The binder covers a largely helical surface of its target, where exposed leucines, isoleucines and tyrosines lie beside acidic side chains and adjoining strands. The target is a bacterial ArnR1-like winged helix-turn-helix domain-containing protein, and the binder is an antibody Fv.

Target sequence: MLSRYDILKLISEMNPATLQALYDEISDKDKDGYSLIEELDYLLSQGLIEEYEEKGSIAYKLTEAGIKELEVLGGAVS

Starting design: VH: QVQLVQSGAEVKKPGESVKVSCKASGYNFAESYIHWVRQAPGQGLEWMGWILALFDITQYNEKFKGRVTITADKSTSTAYMELSSLRSEDTAVYYCARRKNRDLYWGQGTTVTVSS VL: DIQMTQSPSSLSASVGDRVTITCKASQNINKVLAWYQQKPGKAPKLLISSASSLQSGVPSRFSGSGSGTDFTLTISSLQPEDFATYFCQQSYSSPYTFGQGTKVEIK

The predicted pose of the binder on its target:
């Protein structure tokens, strides 16, 4: 199961966090990619991440709100 | 330059199917969403679904689920929308659109007319 | 499903008029709203993204505002090329839905 913390953490650690790279990292947990796409859409709608184009690929980065949310969730998960 | 070029106008009879093509250029087709939206004459816009060719994933508007099939051919950078069991209320202009930052950039549209 | 309701459905205006079009969402969509312009026989064209961000090449007389459920598109001084139909669209959650449109006509 993909968590909001897991996705935010991966995005924060990757440079760049492309959609393909995110999928490759979590494919054992989400083989067809639907859960990843649903979580990314949610995070975008909440303003926690931004979508951009990196050399023709879809990529993501945390917003300031996303960084704060990751810090909050990191305290709850640890 | 990003371009979406759609197939030509279609005239169909009730009960038939239509398949509209949307050829993309100027960007990485596999790693971008293609949306399908229709507009009946004098009416508003209605989202039908999208495809992300990278994972071969689709999402459909429940209204059309069971009648609409959206596919993509990565080798030709072409998306397709097929609508089956056509009725007169399916007469519309059908648009494909590329998603960038959750916003849509539209093809020229394909007129489909369903008449007996 | 999130219903998008535009007001008015149509309006008549003169060149130079200030035009205001509203869009109301049936639930909170944050700022995840776009405005499109459509001229007869043409595909919609993106004007405003994320409620208020003006697209490159769009004249500065266009502006957008709002958050949550209530959104506004404003044309500060209407020009002849602005007679068109305008649509709002939410992409907050599927199914993505459009307002019914506002037709701006010459008076």
């Amino acid at each position: 199961m993909l968590s909001r913390y897991d996705i935010l953490k991966l995005i924060s650690e990757m440079n760049p966090a492309t959609l393909q790279a995110l999928y490759d990292e979590i494919s054992d947990k989400d083989k067809d990619g639907y859960s990843l796409i649903e979580e990314l859409d949610y995070l975008l709608s909440q303003g926690l991440i931004e979508e951009y184009e990196e050399k023709g690929s879809i990529a993501y980065k945390l917003t300031e709100a996303g960084i704060k949310e990751l810090e909050v969730l990191g305290g709850a998960v640890s | 330059q990003v371009q979406l070029v759609q197939s030509g106008a279609e005239v169909k009879k009730p009960g038939e199917s239509v398949k509209v093509s949307c050829k993309a250029s100027g960007y990485n087709f596999a790693e971008s969403y293609i949306h399908w939206v229709r507009q009946a004459p004098g009416q508003g816009l209605e989202w039908m679904g999208w495809i992300l060719a990278l994972f071969d994933i689709t999402q459909y508007n429940e209204k059309f689920k069971g009648r609409v099939t959206i596919t993509a051919d990565k080798s030709t950078s072409t998306a397709y929308m097929e609508l089956s069991s056509l009725r007169s209320e399916d007469t519309a202009v059908y648009y494909c659109a590329r998603r960038k930052n959750r916003d849509l950039y539209w093809g020229q549209g394909t007129t489909v007319t369903v008449s007996s | 499903d999130i219903q998008m309701t535009q007001s008015p459905s149509s309006l008549s205006a003169s060149v130079g008029d200030r035009v205001t079009i509203t869009c109301k969402a049936s639930q909170n969509i944050n700022k995840v709203l776009a405005w499109y312009q459509q001229k007869p026989g043409k595909a919609p064209k993106l004007l405003i993204s994320s409620a208020s961000s003006l697209q490159s090449g769009v004249p500065s007389r266009f502006s957008g505002s709002g958050s949550g459920t209530d959104f506004t598109l404003t044309i500060s001084s209407l020009q002849p090329e602005d007679f068109a139909t305008y649509f709002c669209q939410q992409s907050y959650s599927s199914p993505y839905t459009f307002g019914q449109g506002t037709k701006v006509e010459i008076k």

All structures and binding outcomes here are computed predictions, not laboratory measurements. Binder residues are labelled heavy or light and numbered sequentially along each chain. Each candidate is compared with the reference, the best design so far, initially the starting design.

## Candidate 1

Problem: What does the swap heavy E31Y do in CDR-H1?

Solution: Computed binding goes down. In the reference, heavy Glu31 rests against target Ser57 and hydrogen bonds to it. A bulky ring may fit poorly there, but the candidate has no reliable pose to confirm this.

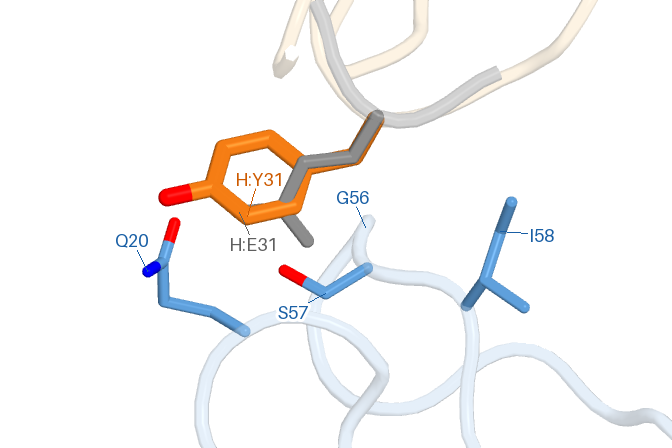
Heavy E31Y near target Ser57 and Ile58, with the old side chain gray, the new one orange and target residues blue. Dashes in these pictures mark polar contacts in a single prediction; the text goes by what most predictions agree on, which may be fewer bonds.

## Candidate 2

Problem: How does heavy R99M fare in CDR-H3?

Solution: Predicted affinity falls sharply. Heavy Arg99 forms salt bridges with target Asp41 and Glu51. Methionine's placement is uncertain, but although long and flexible, it lacks the charge those bridges need.

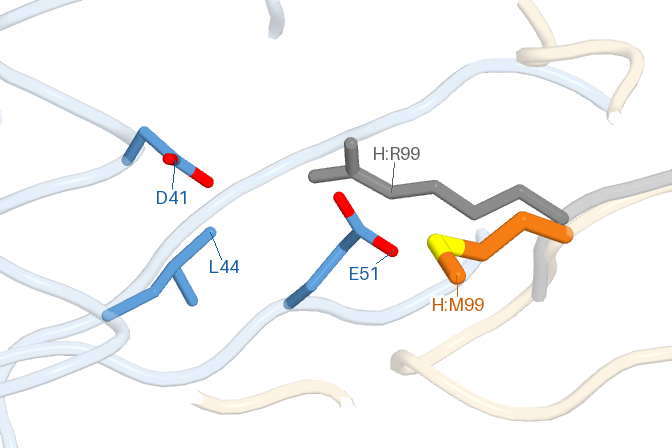
Heavy R99M beside target Asp41, Leu44 and Glu51.

## Candidate 3

Problem: What follows from heavy E31D, which shortens the acidic side chain?

Solution: The candidate is predicted to bind far more weakly. No dependable pose emerges. Since aspartate keeps the charge, glutamate's reach toward target Ser57 may be what matters.

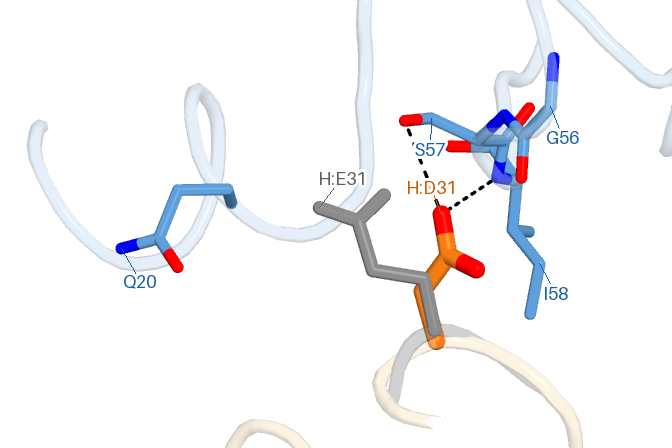
Heavy E31D near target Gly56, Ser57 and Ile58.

## Candidate 4

Problem: What does an aromatic ring do in heavy R99F?

Solution: The swap is computed to be unfavorable. Its contacts are unresolved, but phenylalanine, like methionine, cannot form salt bridges with target Asp41 and Glu51.

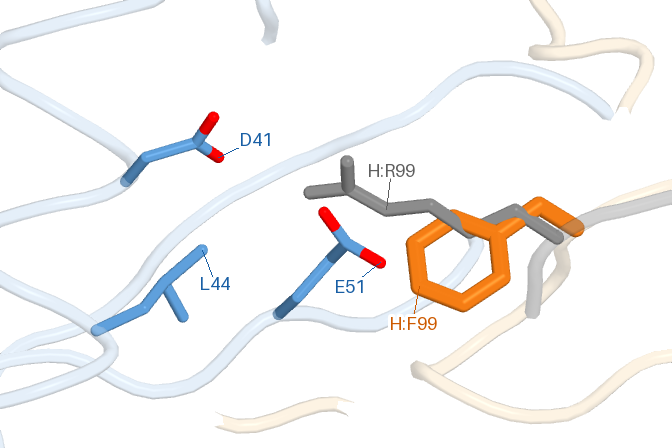
Heavy R99F beside target Asp41, Leu44 and Glu51.

## Candidate 5

Problem: How does heavy L52W+T58I+R102N, spanning CDR-H2 and CDR-H3, compare?

Solution: Computed binding drops steeply. In the reference, heavy Leu52 touches target Ile37, the heavy Thr58 backbone hydrogen bonds to target Tyr34, and heavy Arg102 lies against target Leu44. Tryptophan might crowd its site, but with combined swaps and no trustworthy pose, the cause stays open.

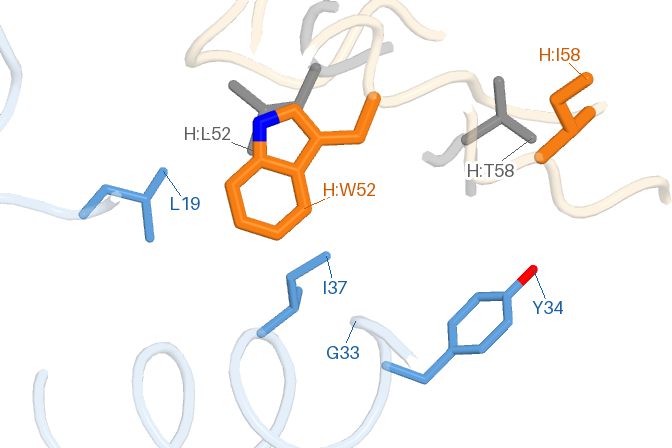
Heavy L52W+T58I near target Leu19, Tyr34 and Ile37.

## Candidate 6

Problem: What about a branched hydrophobic side chain, heavy R99I?

Solution: This is expected to be a weaker binder, and its pose is uncertain. Methionine, phenylalanine and isoleucine differ in shape but are all neutral, suggesting that target Asp41 and Glu51 favor a positive partner.

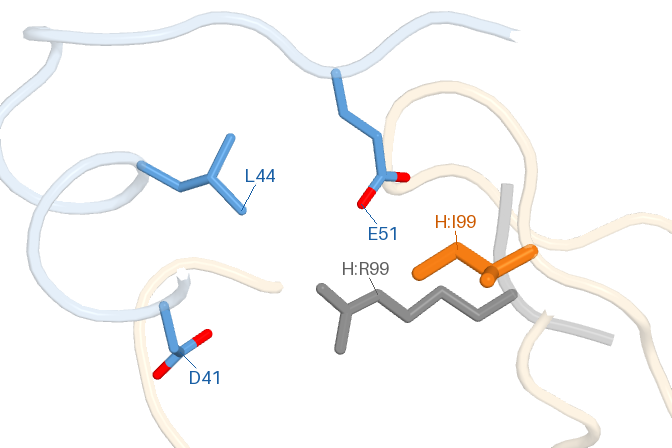
Heavy R99I beside target Asp41, Leu44 and Glu51.

## Candidate 7

Problem: What happens with heavy F55L+N101R + light N30L?

Solution: Predicted affinity falls a long way. Heavy Phe55 in CDR-H2 covers target Leu19 and Tyr23, the heavy Asn101 backbone in CDR-H3 bonds to target Glu51, and light Asn30 in CDR-L1 bonds to the target Ser45 backbone. Leucine offers neither a ring nor a polar side chain, which may matter, though the new contacts are unknown.

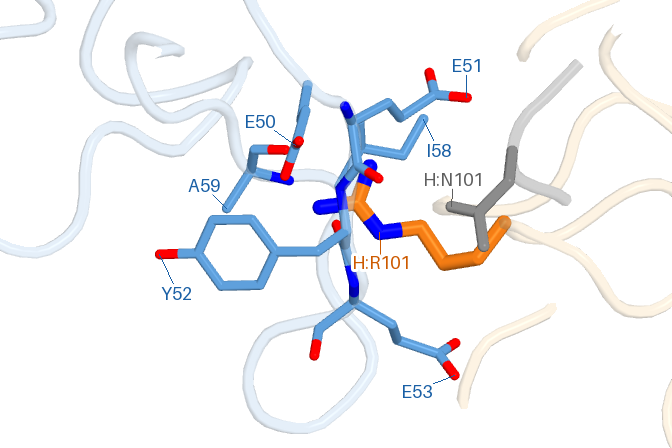
Heavy N101R, laid onto the earlier design's pose, near target Glu50, Glu51 and Glu53.

## Candidate 8

Problem: What is the effect of heavy F55Y+N101H?

Solution: The pair is computed to be strongly unfavorable. It adds a hydroxyl to the ring that meets target Leu19 and Tyr23, and enlarges the residue beside target Glu51. Without a credible pose, neither swap can be singled out.

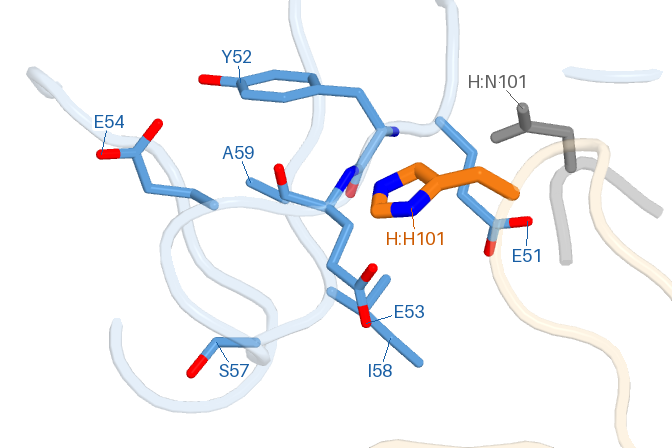
Heavy N101H, laid onto the earlier design's pose, near target Glu51, Tyr52 and Glu53.

## Candidate 9

Problem: Where does heavy F55D + light Y92V lead?

Solution: A much weaker binder is expected. Aspartate puts charge where heavy Phe55 covers a hydrophobic patch. In CDR-L3, light Tyr92 touches target Ser45 and hydrogen bonds to target Gln46, a bond valine's side chain cannot make. Either change could hurt, and the pose is unresolved.

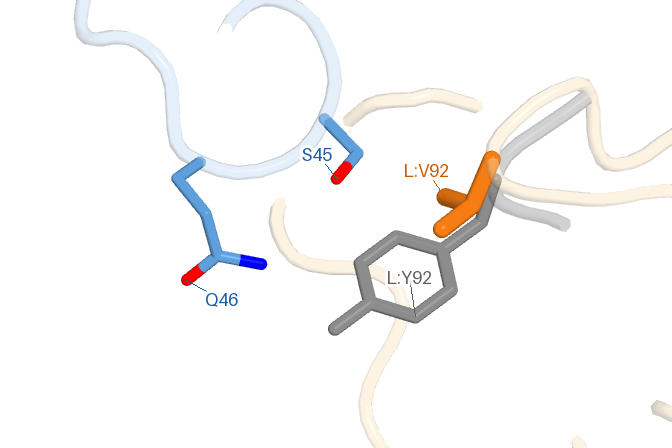
Light Y92V, laid onto the earlier design's pose, beside target Ser45 and Gln46.

## Candidate 10

Problem: What comes of replacing two tyrosines, heavy Y33F + light Y96L?

Solution: Computed binding goes up, and this becomes the reference. Heavy Tyr33 in CDR-H1 touched target Ile58, while phenylalanine also reaches target Ile37, plausibly suiting these nonpolar neighbors better. Light Tyr96 in CDR-L3 only grazed target Asp41, and leucine makes no lasting contact.

Heavy Arg102 and the light Tyr92 backbone gain hydrogen bonds to target Ser45, while heavy Glu31 loses its bond to target Ser57. Neither swap is tested alone.

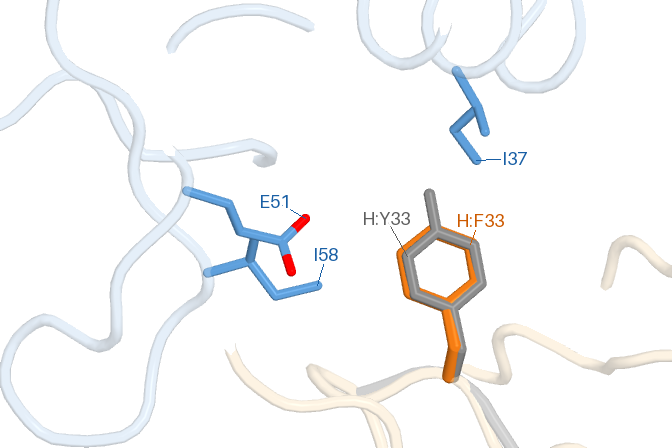
Heavy Y33F among target Ile37, Glu51 and Ile58.

## Candidate 11

Problem: How does this reference respond to light V32Y in CDR-L1?

Solution: Predicted affinity drops sharply. Light Val32 rests on target Ser45. Tyrosine keeps that contact, touches target Leu44 and bonds to its backbone, while heavy Asn28 and Glu31 also gain hydrogen bonds.

However, heavy Arg102 and light Asn30 lose their bonds to target Ser45, and heavy Glu31 loses its bond to the target Ile58 backbone. The ring may disturb better interactions than it adds.

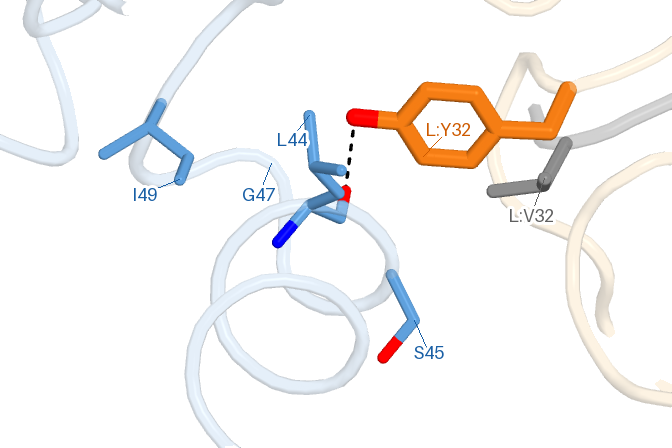
Light V32Y near target Leu44, Ser45 and Gly47.

## Candidate 12

Problem: What does heavy T58D+N101Y + light V32M do?

Solution: The candidate is predicted to bind more weakly. Heavy Asp58 bonds through its backbone to target Tyr34, which threonine now only brushes, and light Met32 extends its contact from target Ser45 to Leu44. Heavy Tyr101 lies against target Glu51 and Tyr52 but gives up the backbone bond to the former.

Bonds from heavy Glu31 to target Ile58 and heavy Arg102 to target Ser45 vanish again. These losses may outweigh the gains, including a salt bridge from heavy Lys100 to target Glu53.

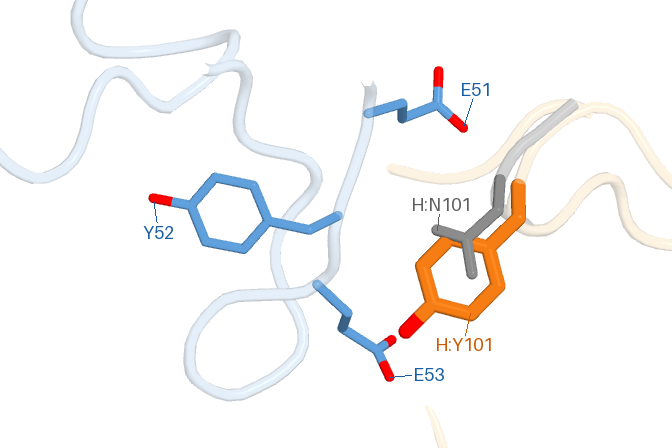
Heavy N101Y beside target Glu51, Tyr52 and Glu53.

## Candidate 13

Problem: How does heavy R102Q + light S93G+L96K fare?

Solution: Predicted affinity rises, and all three swaps carry forward. Light Lys96 forms a salt bridge with target Asp41, where leucine had no stable partner. Heavy Arg102 contacted target Leu44, Ser45 and Glu51; glutamine lies along target Ser45, Gln46 and Gly47, bonding to the serine's backbone. Light position 93 makes no persistent contact before or after.

The pose shifts: heavy Glu31 settles against target Leu19 and Ile58, and heavy Arg98 loses its salt bridge with target Glu53. The new charge pair is a plausible contributor, but it is not isolated.

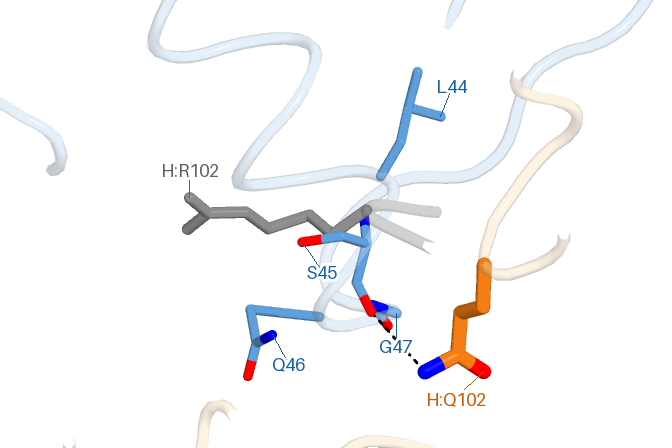
Heavy R102Q, with the old binder laid onto the new pose, near target Leu44, Ser45, Gln46 and Gly47.

## Candidate 14

Problem: What results from heavy L52I+I57V + light K31V?

Solution: Computed binding goes down. Heavy position 52 still touches target Leu19 and Ile37, heavy position 57 still meets target Tyr34 and Ile37, and light position 31 still skims target Gln46. The contacts do not explain the decline.

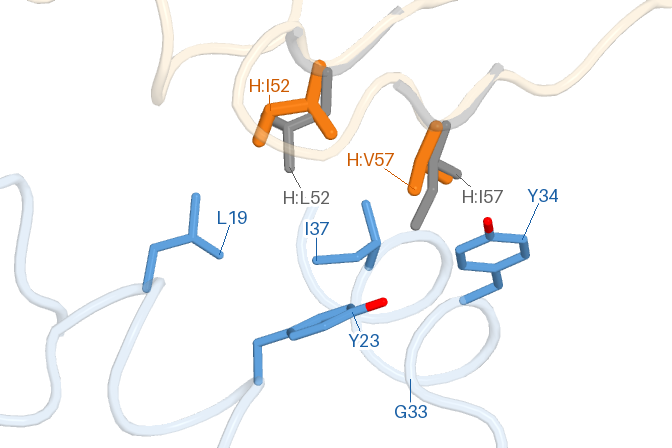
Heavy L52I+I57V near target Leu19, Tyr34 and Ile37.

## Candidate 15

Problem: How does heavy E31L+I57V compare?

Solution: It is expected to be a far weaker binder. Heavy Val57 keeps isoleucine's partners. Heavy Leu31 still touches target Ser57 and Ile58, but loses target Leu19 and the bond to the target Ile58 backbone. Heavy Gln59 also loses its bond to target Glu38. This fits a need for glutamate's polar reach, although the valine may share the blame.

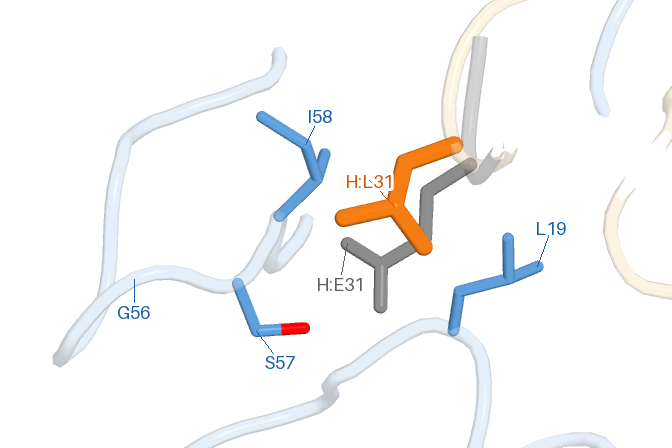
Heavy E31L among target Leu19, Ser57 and Ile58.

## Candidate 16

Problem: What does light V32Y do on the current reference?

Solution: The candidate is predicted to bind more tightly, and the swap is kept. Since the pose shifted, light Val32 has faced target Tyr42 and Gln46. Tyrosine touches only the glutamine, but new backbone hydrogen bonds join light Ser91 to target Gln46, and light Gly93 and Ser94 to target Tyr42.

The same swap was computed to be strongly unfavorable in candidate 11. Its changed surroundings probably let the ring fit while CDR-L3 settles onto the helix.

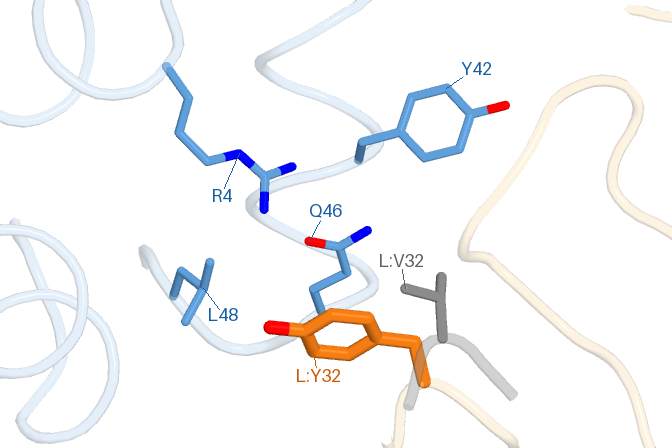
Light V32Y near target Arg4, Tyr42, Gln46 and Leu48.

## What this target wants

Candidate 16 is the best design overall, predicted to bind far more tightly than the start, with a confidently modelled interface. It carries heavy Y33F+R102Q + light V32Y+S93G+Y96K.

Final design: VH: QVQLVQSGAEVKKPGESVKVSCKASGYNFAESFIHWVRQAPGQGLEWMGWILALFDITQYNEKFKGRVTITADKSTSTAYMELSSLRSEDTAVYYCARRKNQDLYWGQGTTVTVSS VL: DIQMTQSPSSLSASVGDRVTITCKASQNINKYLAWYQQKPGKAPKLLISSASSLQSGVPSRFSGSGSGTDFTLTISSLQPEDFATYFCQQSYGSPKTFGQGTKVEIK

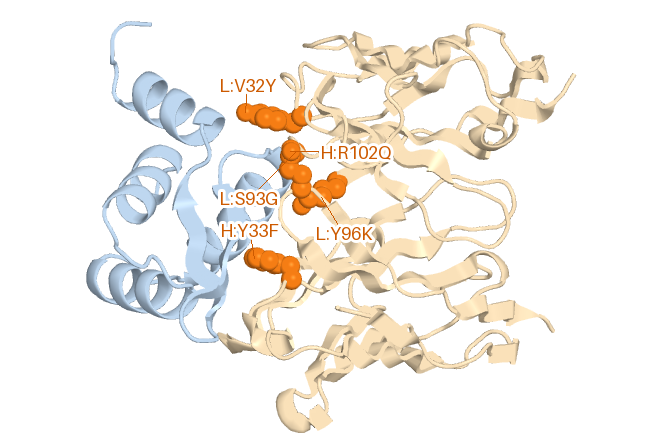
The final complex, with the target pale blue, the binder pale orange and side chains that differ from the start as orange spheres.

The predictions favor positive charge at target Asp41, supplied by heavy Arg99 and light Lys96. They also favor hydrophobic cover over target Leu19, Tyr23, Tyr34 and Ile37, shared among heavy Phe33, Trp50, Leu52, Leu54, Phe55 and Ile57.

Around this core, they favor hydrogen bonds involving backbone atoms: heavy Glu31 with target Ile58, heavy Asn101 with target Glu51, heavy Gln102 with target Ser45, and CDR-L3 with target Tyr42 and Gln46.

They argue against hydrophobic replacements for heavy Arg99, against shortening or neutralizing heavy Glu31 and, on the weaker evidence of combined swaps, against changing heavy Phe55 or Asn101. Tyrosine at light position 32 is favored only in the shifted pose, so added bulk is best judged by its current neighbors and the bonds it displaces.